# Fitting a nanobody to a HicB antitoxin

This site asked a binder to handle two kinds of chemistry at once. Acidic side chains and backbone groups needed polar partners to replace the water they would lose, while a tryptophan and a helical stretch rich in alanine and leucine offered nonpolar surface. The target was a type II toxin-antitoxin system HicB family antitoxin from a Rubrobacteraceae bacterium, possibly a single domain of it.

Target sequence: MANYKYRVEIAYSEQDEGYIARVPELGCSAWGESVEEAAREVQDSIEAHLQALRKLGRPIPDPHVVTSA

Starting nanobody: QVQLVESGGGSVQAGGSLRLSCAASGRTAHLANMAWFRQAPGKERENVAVIYPSLGITYYAESVKGRFTISRDNAKNTVYLQMNSLKPEDTAVYYCAARRRFRGLTTGEDDFDYWGQGTQVTVSS

All structures and binding effects here were computed, and none was tested by experiment. Residues are numbered sequentially along each chain, not by an antibody scheme.

All three binding loops of the starting nanobody met the target. CDR1 lay against the target's Asp16 and Trp31. CDR2 and CDR3 shared the target helix from Ala48 to Leu56, and CDR3 also reached the target's Glu41. Each candidate was made from, and compared with, the best design so far, called the working design.

## Arg27Asn

The Arg27Asn candidate was predicted to bind worse than the starting nanobody and was dropped. In CDR1, Arg27 had rested against the target's Trp31. Arginine can lay its long chain across an aromatic ring, and asparagine may have lacked the reach, though its placement was too uncertain to tell.

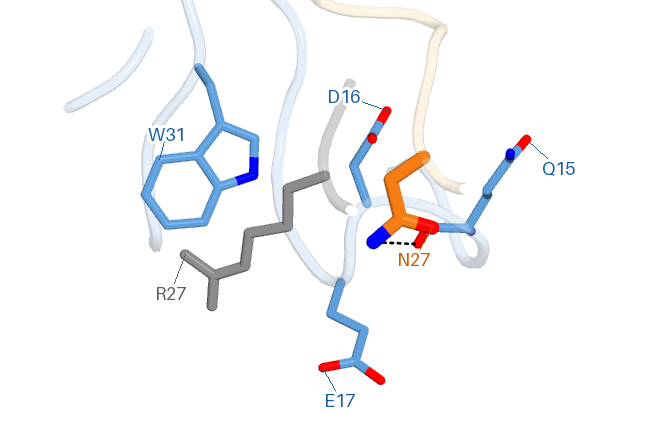
Arg27Asn near target Gln15, Asp16, Glu17 and Trp31, with the old side chain gray, the new one orange and target residues blue. These views use one predicted model apiece and draw its polar contacts as dashes; the text counts only contacts that most of the models share.

## Phe102Asn

With Phe102Asn in CDR3, predicted binding was far worse, so phenylalanine stayed. Its ring had covered Ala48, His49 and Ala52 on the target helix. No reliable pose emerged for the candidate, but a small polar amide was probably a poor cover for that largely nonpolar patch.

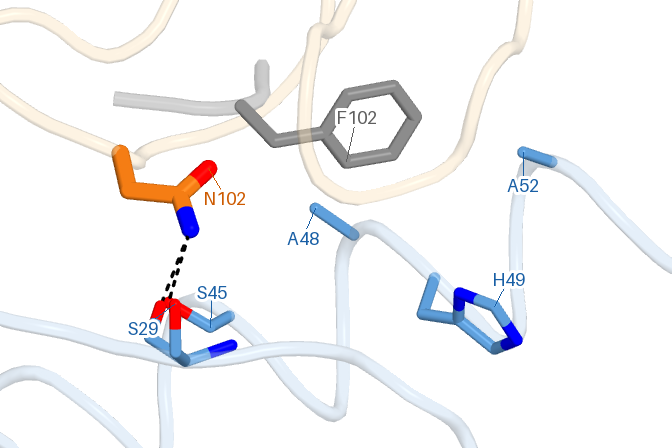
Phe102Asn beside target Ser45, Ala48, His49 and Ala52.

## Ile57Val

Ile57Val in CDR2 left predicted binding about the same and was not adopted. Isoleucine had packed against the target's Leu56, whereas valine, one carbon smaller, only grazed Leu56 and Arg58. Isoleucine's extra contact apparently contributed little.

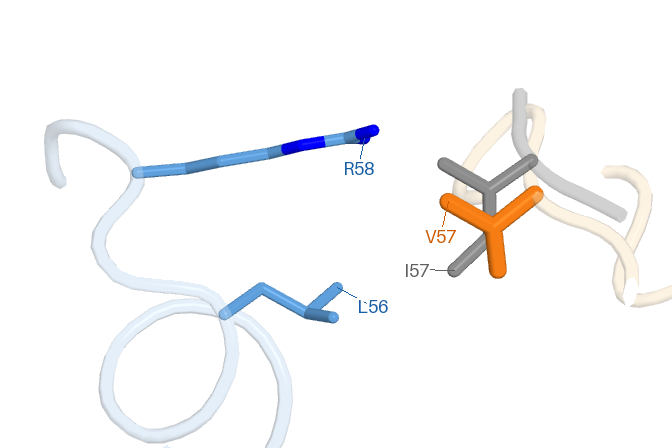
Ile57Val beside target Leu56 and Arg58.

## Leu55Asn and Leu105Trp

Together, Leu55Asn and Leu105Trp gave a candidate predicted to bind far worse, and neither was kept. In CDR2, Leu55 had nestled against the target's His49, Ala52 and Leu53, its backbone hydrogen-bonded to Arg58. In CDR3, Leu105 had met the target's Ala52 and Leu56. Added polarity at one position or added bulk at the other could have spoiled this packing, but the candidate could not be placed reliably.

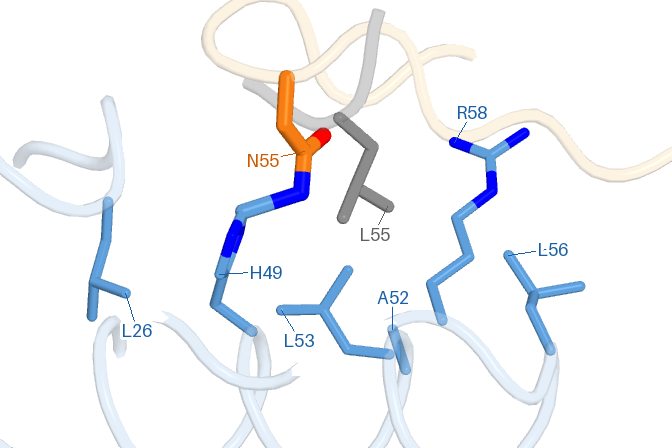
Leu55Asn among target His49, Ala52, Leu53, Leu56 and Arg58.

## Leu55Ala

Leu55Ala alone made predicted binding far worse and was discarded. The new pose was uncertain. Alanine could in principle still make the backbone hydrogen bond to the target's Arg58, so the loss suggested that leucine's branched side chain mattered, filling space against the helix that a methyl group could not.

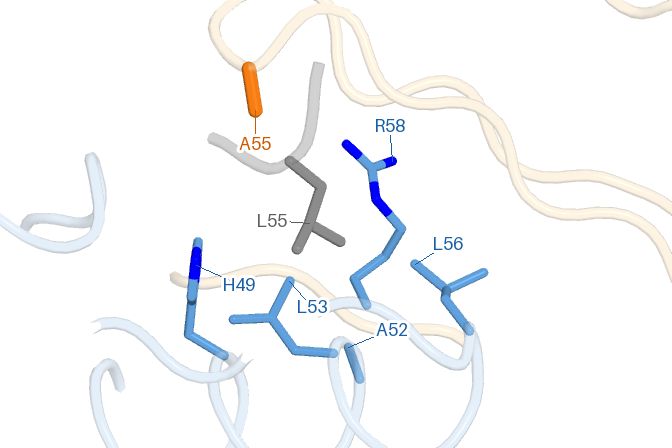
Leu55Ala with target His49, Ala52, Leu53, Leu56 and Arg58.

## Gly26Leu and Leu55Phe

A candidate carrying Gly26Leu and Leu55Phe was predicted to bind worse and was set aside. Gly26 in CDR1 had only brushed the target's Gln15, while Leu55 had fitted against the helix. Phenylalanine kept position 55 nonpolar but changed its shape. With two edits and no dependable structure, the loss could not be assigned to either.

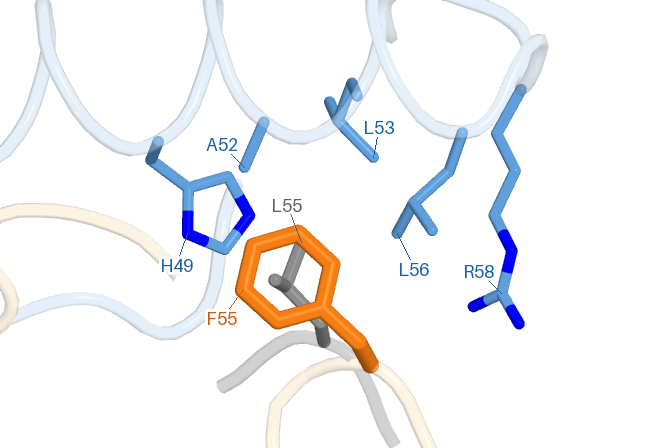
Leu55Phe near target His49, Ala52, Leu53, Leu56 and Arg58.

## Gly26Asp

Predicted binding was worse with Gly26Asp, so glycine remained. Its faint contact with the target's Gln15 did not explain the result, and the new contacts were unresolved. The loop may have needed glycine's flexibility, or a negative charge may have been unwelcome near the target's Asp16 and Glu17.

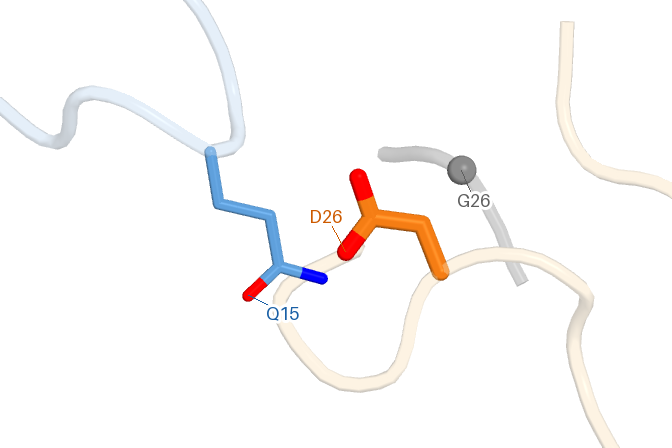
Gly26Asp near target Gln15, with the candidate laid onto the earlier design's pose.

## Ile57Tyr

The Ile57Tyr candidate was predicted to bind better and became the working design. Tyrosine leaned on the target's Leu56, just as isoleucine had. Since the partner was unchanged, the gain plausibly came from a broad ring covering that leucine more effectively than isoleucine or valine could.

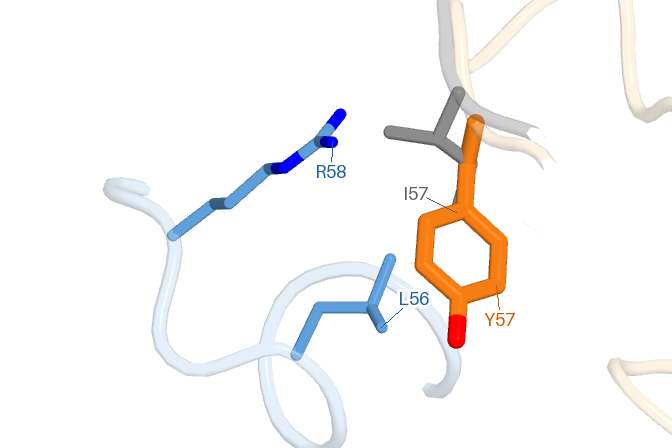
Ile57Tyr beside target Leu56 and Arg58.

## Ala29Arg

Adding Ala29Arg in CDR1 produced far worse predicted binding, and the working design stood. Ala29 had made a backbone hydrogen bond to the target's Asp16. Arginine might seem a natural neighbor for an aspartate, but the candidate had no trustworthy pose, and the old contact did not explain the loss.

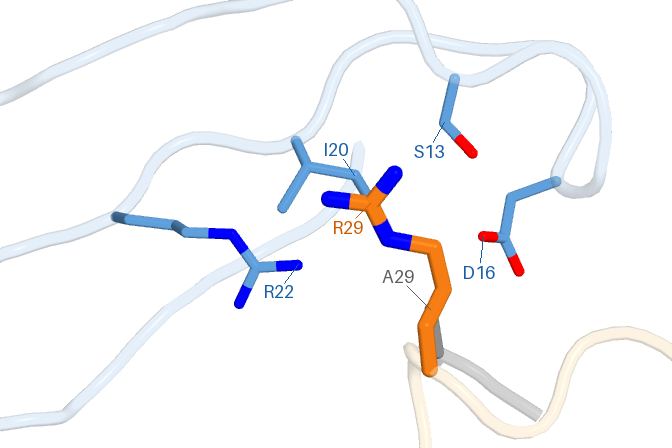
Ala29Arg laid onto the earlier design's pose, near target Ser13, Asp16, Ile20 and Arg22.

## Gly104Val

After Gly104Val in CDR3, the nanobody was predicted to bind worse, and the edit was dropped. Glycine had scarcely reached the target's Ala48, while valine packed against both Ala48 and Gln51. The added contact therefore did not account for the outcome. One possibility was that the branched residue strained a loop shape that glycine allowed.

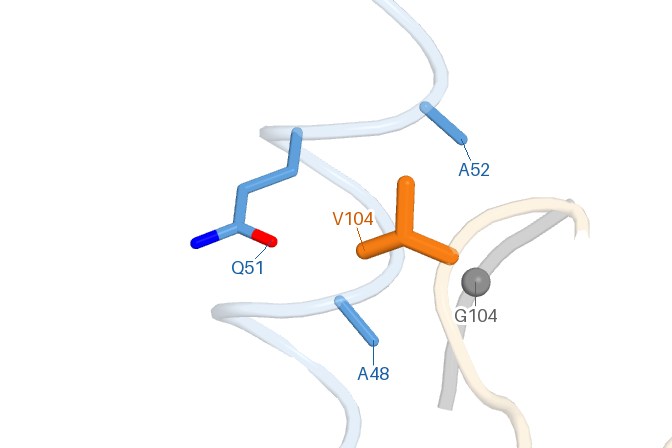
Gly104Val beside target Ala48, Gln51 and Ala52.

## Ala29Arg and Arg101Asn

Combining Ala29Arg with Arg101Asn gave a candidate predicted to bind far better, and both edits entered the working design. In CDR3, Arg101 had formed a salt bridge with the target's Glu41. The shorter Asn101 hydrogen-bonded to that glutamate and to the backbone of the target's Trp31, and sat against its Ala30.

Arg29 kept the backbone bond to the target's Asp16 and added packing against Gln15. Next door, the binder's His30 gained a backbone hydrogen bond to the target's Asp16, a hydrogen bond to its Ser29 and contact with its Ile20.

Ala29Arg alone had been harmful in the same working design, so Arg101Asn made the difference when Arg29 was present, perhaps by letting both loops settle closer. Asn101 was never tried alone, which left open whether Arg29 helped or was merely tolerated.

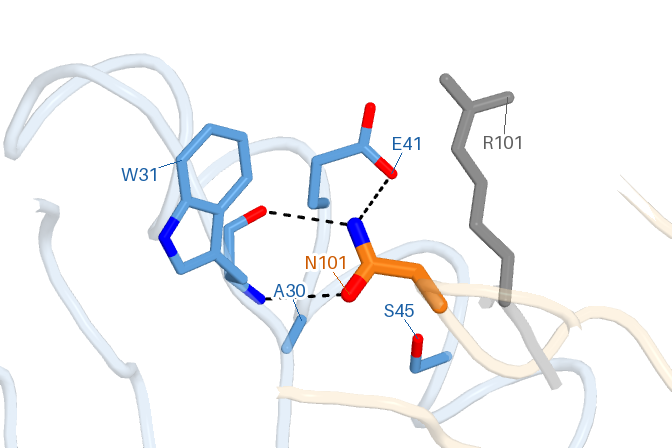
Arg101Asn with target Ala30, Trp31, Glu41 and Ser45.

## Leu55Pro

Leu55Pro was rejected, with predicted binding far worse than that of the new working design. Its pose was unresolved. Proline lacks both leucine's reach and a backbone NH, and it restricts loop shape, so it could have disturbed the helix packing as well as the bond to the target's Arg58.

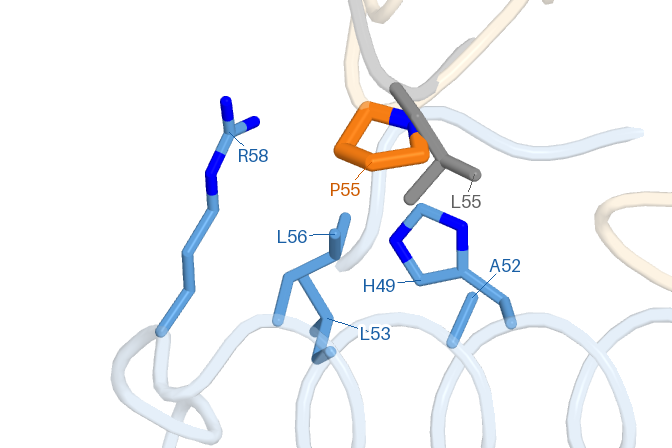
Leu55Pro among target His49, Ala52, Leu53, Leu56 and Arg58.

## Leu55Ser and Gly56Gln

The adjacent CDR2 edits Leu55Ser and Gly56Gln yielded a nanobody predicted to bind far worse, and both were discarded. Gly56 had only skimmed the target's Arg58, and neither new residue could be located with confidence. Losing leucine's packing to a small polar serine fitted the earlier pattern, although the glutamine may also have contributed.

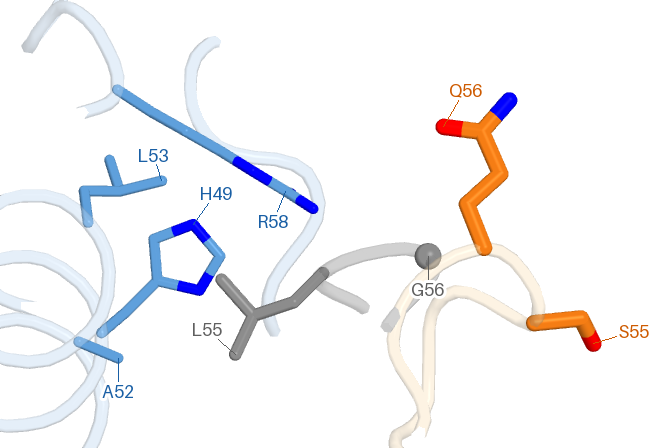
Leu55Ser and Gly56Gln laid onto the earlier design's pose, with target His49, Ala52, Leu53 and Arg58.

## Leu55Tyr and Arg100Glu

With Leu55Tyr and Arg100Glu, the candidate was predicted to bind worse, so neither edit carried forward. Tyr55 retained the target's His49, Ala52 and Arg58 as partners and added a hydrogen bond to His49, but packed against Leu56 instead of Leu53. In CDR3, Arg100 had lain against the target's Trp31, which Glu100 hardly reached.

CDR1 shifted too. Its Arg27 traded the target's Glu17 for Trp31, while its Arg29 and His30 exchanged their backbone bonds to the target's Asp16 for a salt bridge and another hydrogen bond, respectively. An added negative charge probably suited this acidic site poorly, but the two edits were not separated.

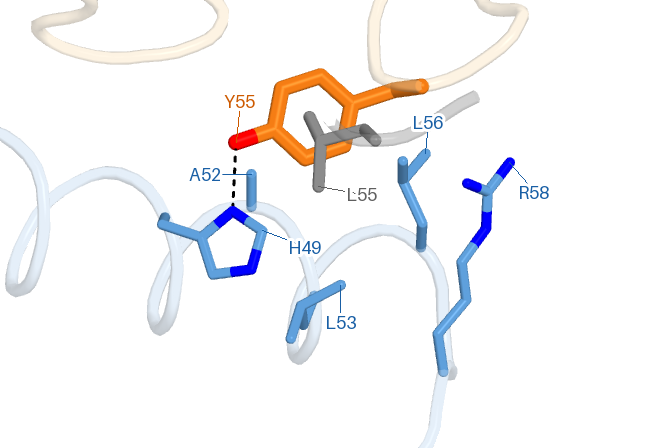
Leu55Tyr with target His49, Ala52, Leu53, Leu56 and Arg58.

## Tyr57Phe

Tyr57Phe made no appreciable difference to predicted binding, and tyrosine was retained. Both rings rested on the target's Leu56. Because this edit removed only the hydroxyl, it pointed to the ring as the useful part of tyrosine.

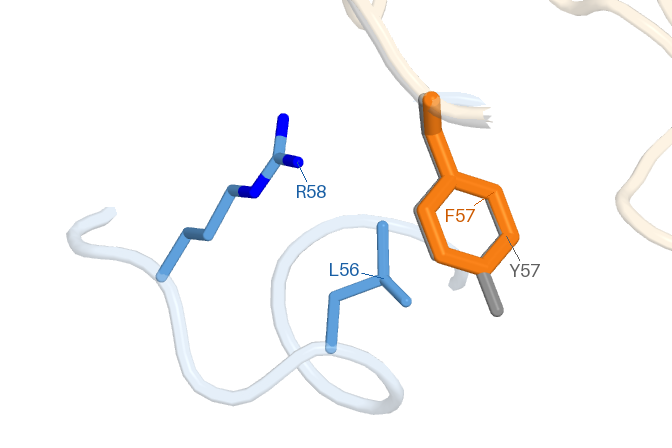
Tyr57Phe beside target Leu56 and Arg58.

## Tyr57Gln

The Tyr57Gln candidate was predicted to bind far worse and was dropped. Glutamine still met the target's Leu56, but the binder's His30 lost its bonds to the target's Asp16 and Ser29, and the binder's Leu105 left the target's Ala52. New contacts, from binder Tyr52 to target His49 and from binder Arg29 to target Asp16, did not compensate. Nonpolar surface at position 57 may thus have steadied the wider interface.

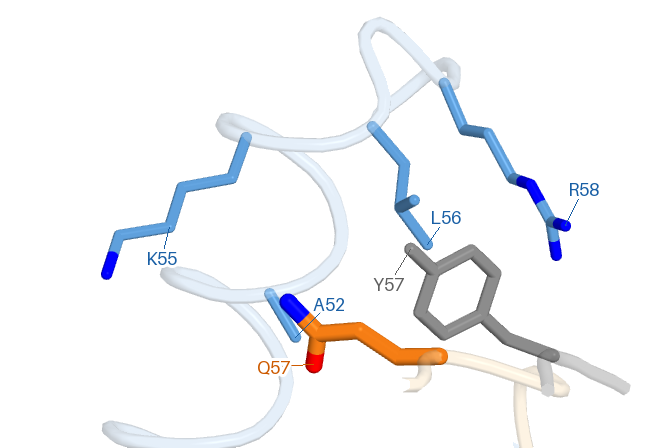
Tyr57Gln near target Ala52, Lys55, Leu56 and Arg58.

## Thr28Ala

Thr28Ala in CDR1 led to better predicted binding and joined the working design. Thr28 had made a backbone hydrogen bond to the target's Asp16 in the starting nanobody, but by now it was only in glancing contact. With alanine the bond returned, possibly because the smaller side chain let the backbone approach more closely.

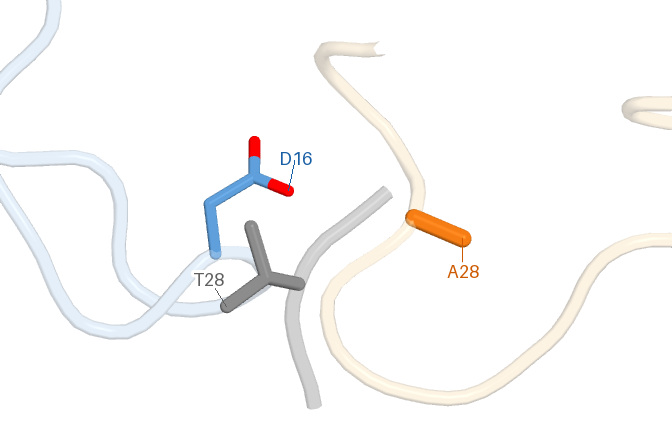
Thr28Ala at target Asp16, with the old binder laid onto the new pose.

## Arg27Ile and Arg103Tyr

Arg27Ile paired with Arg103Tyr made predicted binding worse, and both arginines stayed. Arg27 had spanned the target's Asp16, Glu17 and Trp31, of which isoleucine kept only Glu17. In CDR3, Arg103 had formed salt bridges with the target's Glu41 and Asp44, whereas tyrosine merely brushed Ala48.

The target's Asp16 also lost its backbone bonds from the binder's Ala28 and Arg29 and its salt bridge with the binder's Arg100. Removing positive charges from an acidic interface was a plausible cause, though each edit's share was unknown.

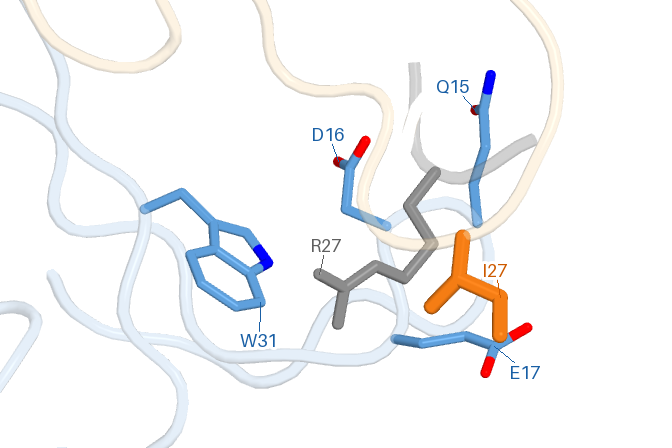
Arg27Ile near target Gln15, Asp16, Glu17 and Trp31.

## The resulting nanobody

The best design overall carried Thr28Ala, Ala29Arg, Ile57Tyr and Arg101Asn. It was predicted to bind far better than the starting nanobody, and its interface was modeled with confidence.

Final sequence: QVQLVESGGGSVQAGGSLRLSCAASGRARHLANMAWFRQAPGKERENVAVIYPSLGYTYYAESVKGRFTISRDNAKNTVYLQMNSLKPEDTAVYYCAARRNFRGLTTGEDDFDYWGQGTQVTVSS

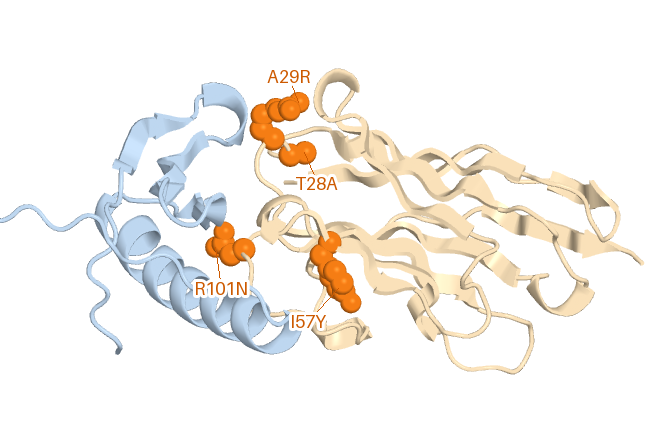
The whole final complex, with the target pale blue, the binder pale orange and the side chains that differ from the start as orange spheres.

## What this target wanted from a binder

Along the target helix from Ala48 to Leu56, the predictions favored well-fitted nonpolar side chains: leucine at binder position 55, phenylalanine at 102 and an aromatic ring at 57, with or without a hydroxyl. The binder's Leu105 completed this patch, though it was never edited alone.

Around the target's Asp16 and its strand from Ser29 to Trp31, they favored close hydrogen bonding, supplied by the binder's backbone at 28 to 30, its His30 and its Asn101. Small alanine was preferred to threonine at 28, and arginine at 29 was favorable only in the company of Asn101. Binder arginines at 27, 100 and 103 complemented the target's acidic residues, with the first two also covering its Trp31.

The predictions argued against replacing the binder's Leu55, putting polar amides at 57 or 102, giving up those three arginines, or adding side chains at Gly26 and Gly104. Extra contact alone was no guarantee of better predicted binding, and the favored design kept the helix covered while preserving the backbone hydrogen bonds to the target's Asp16.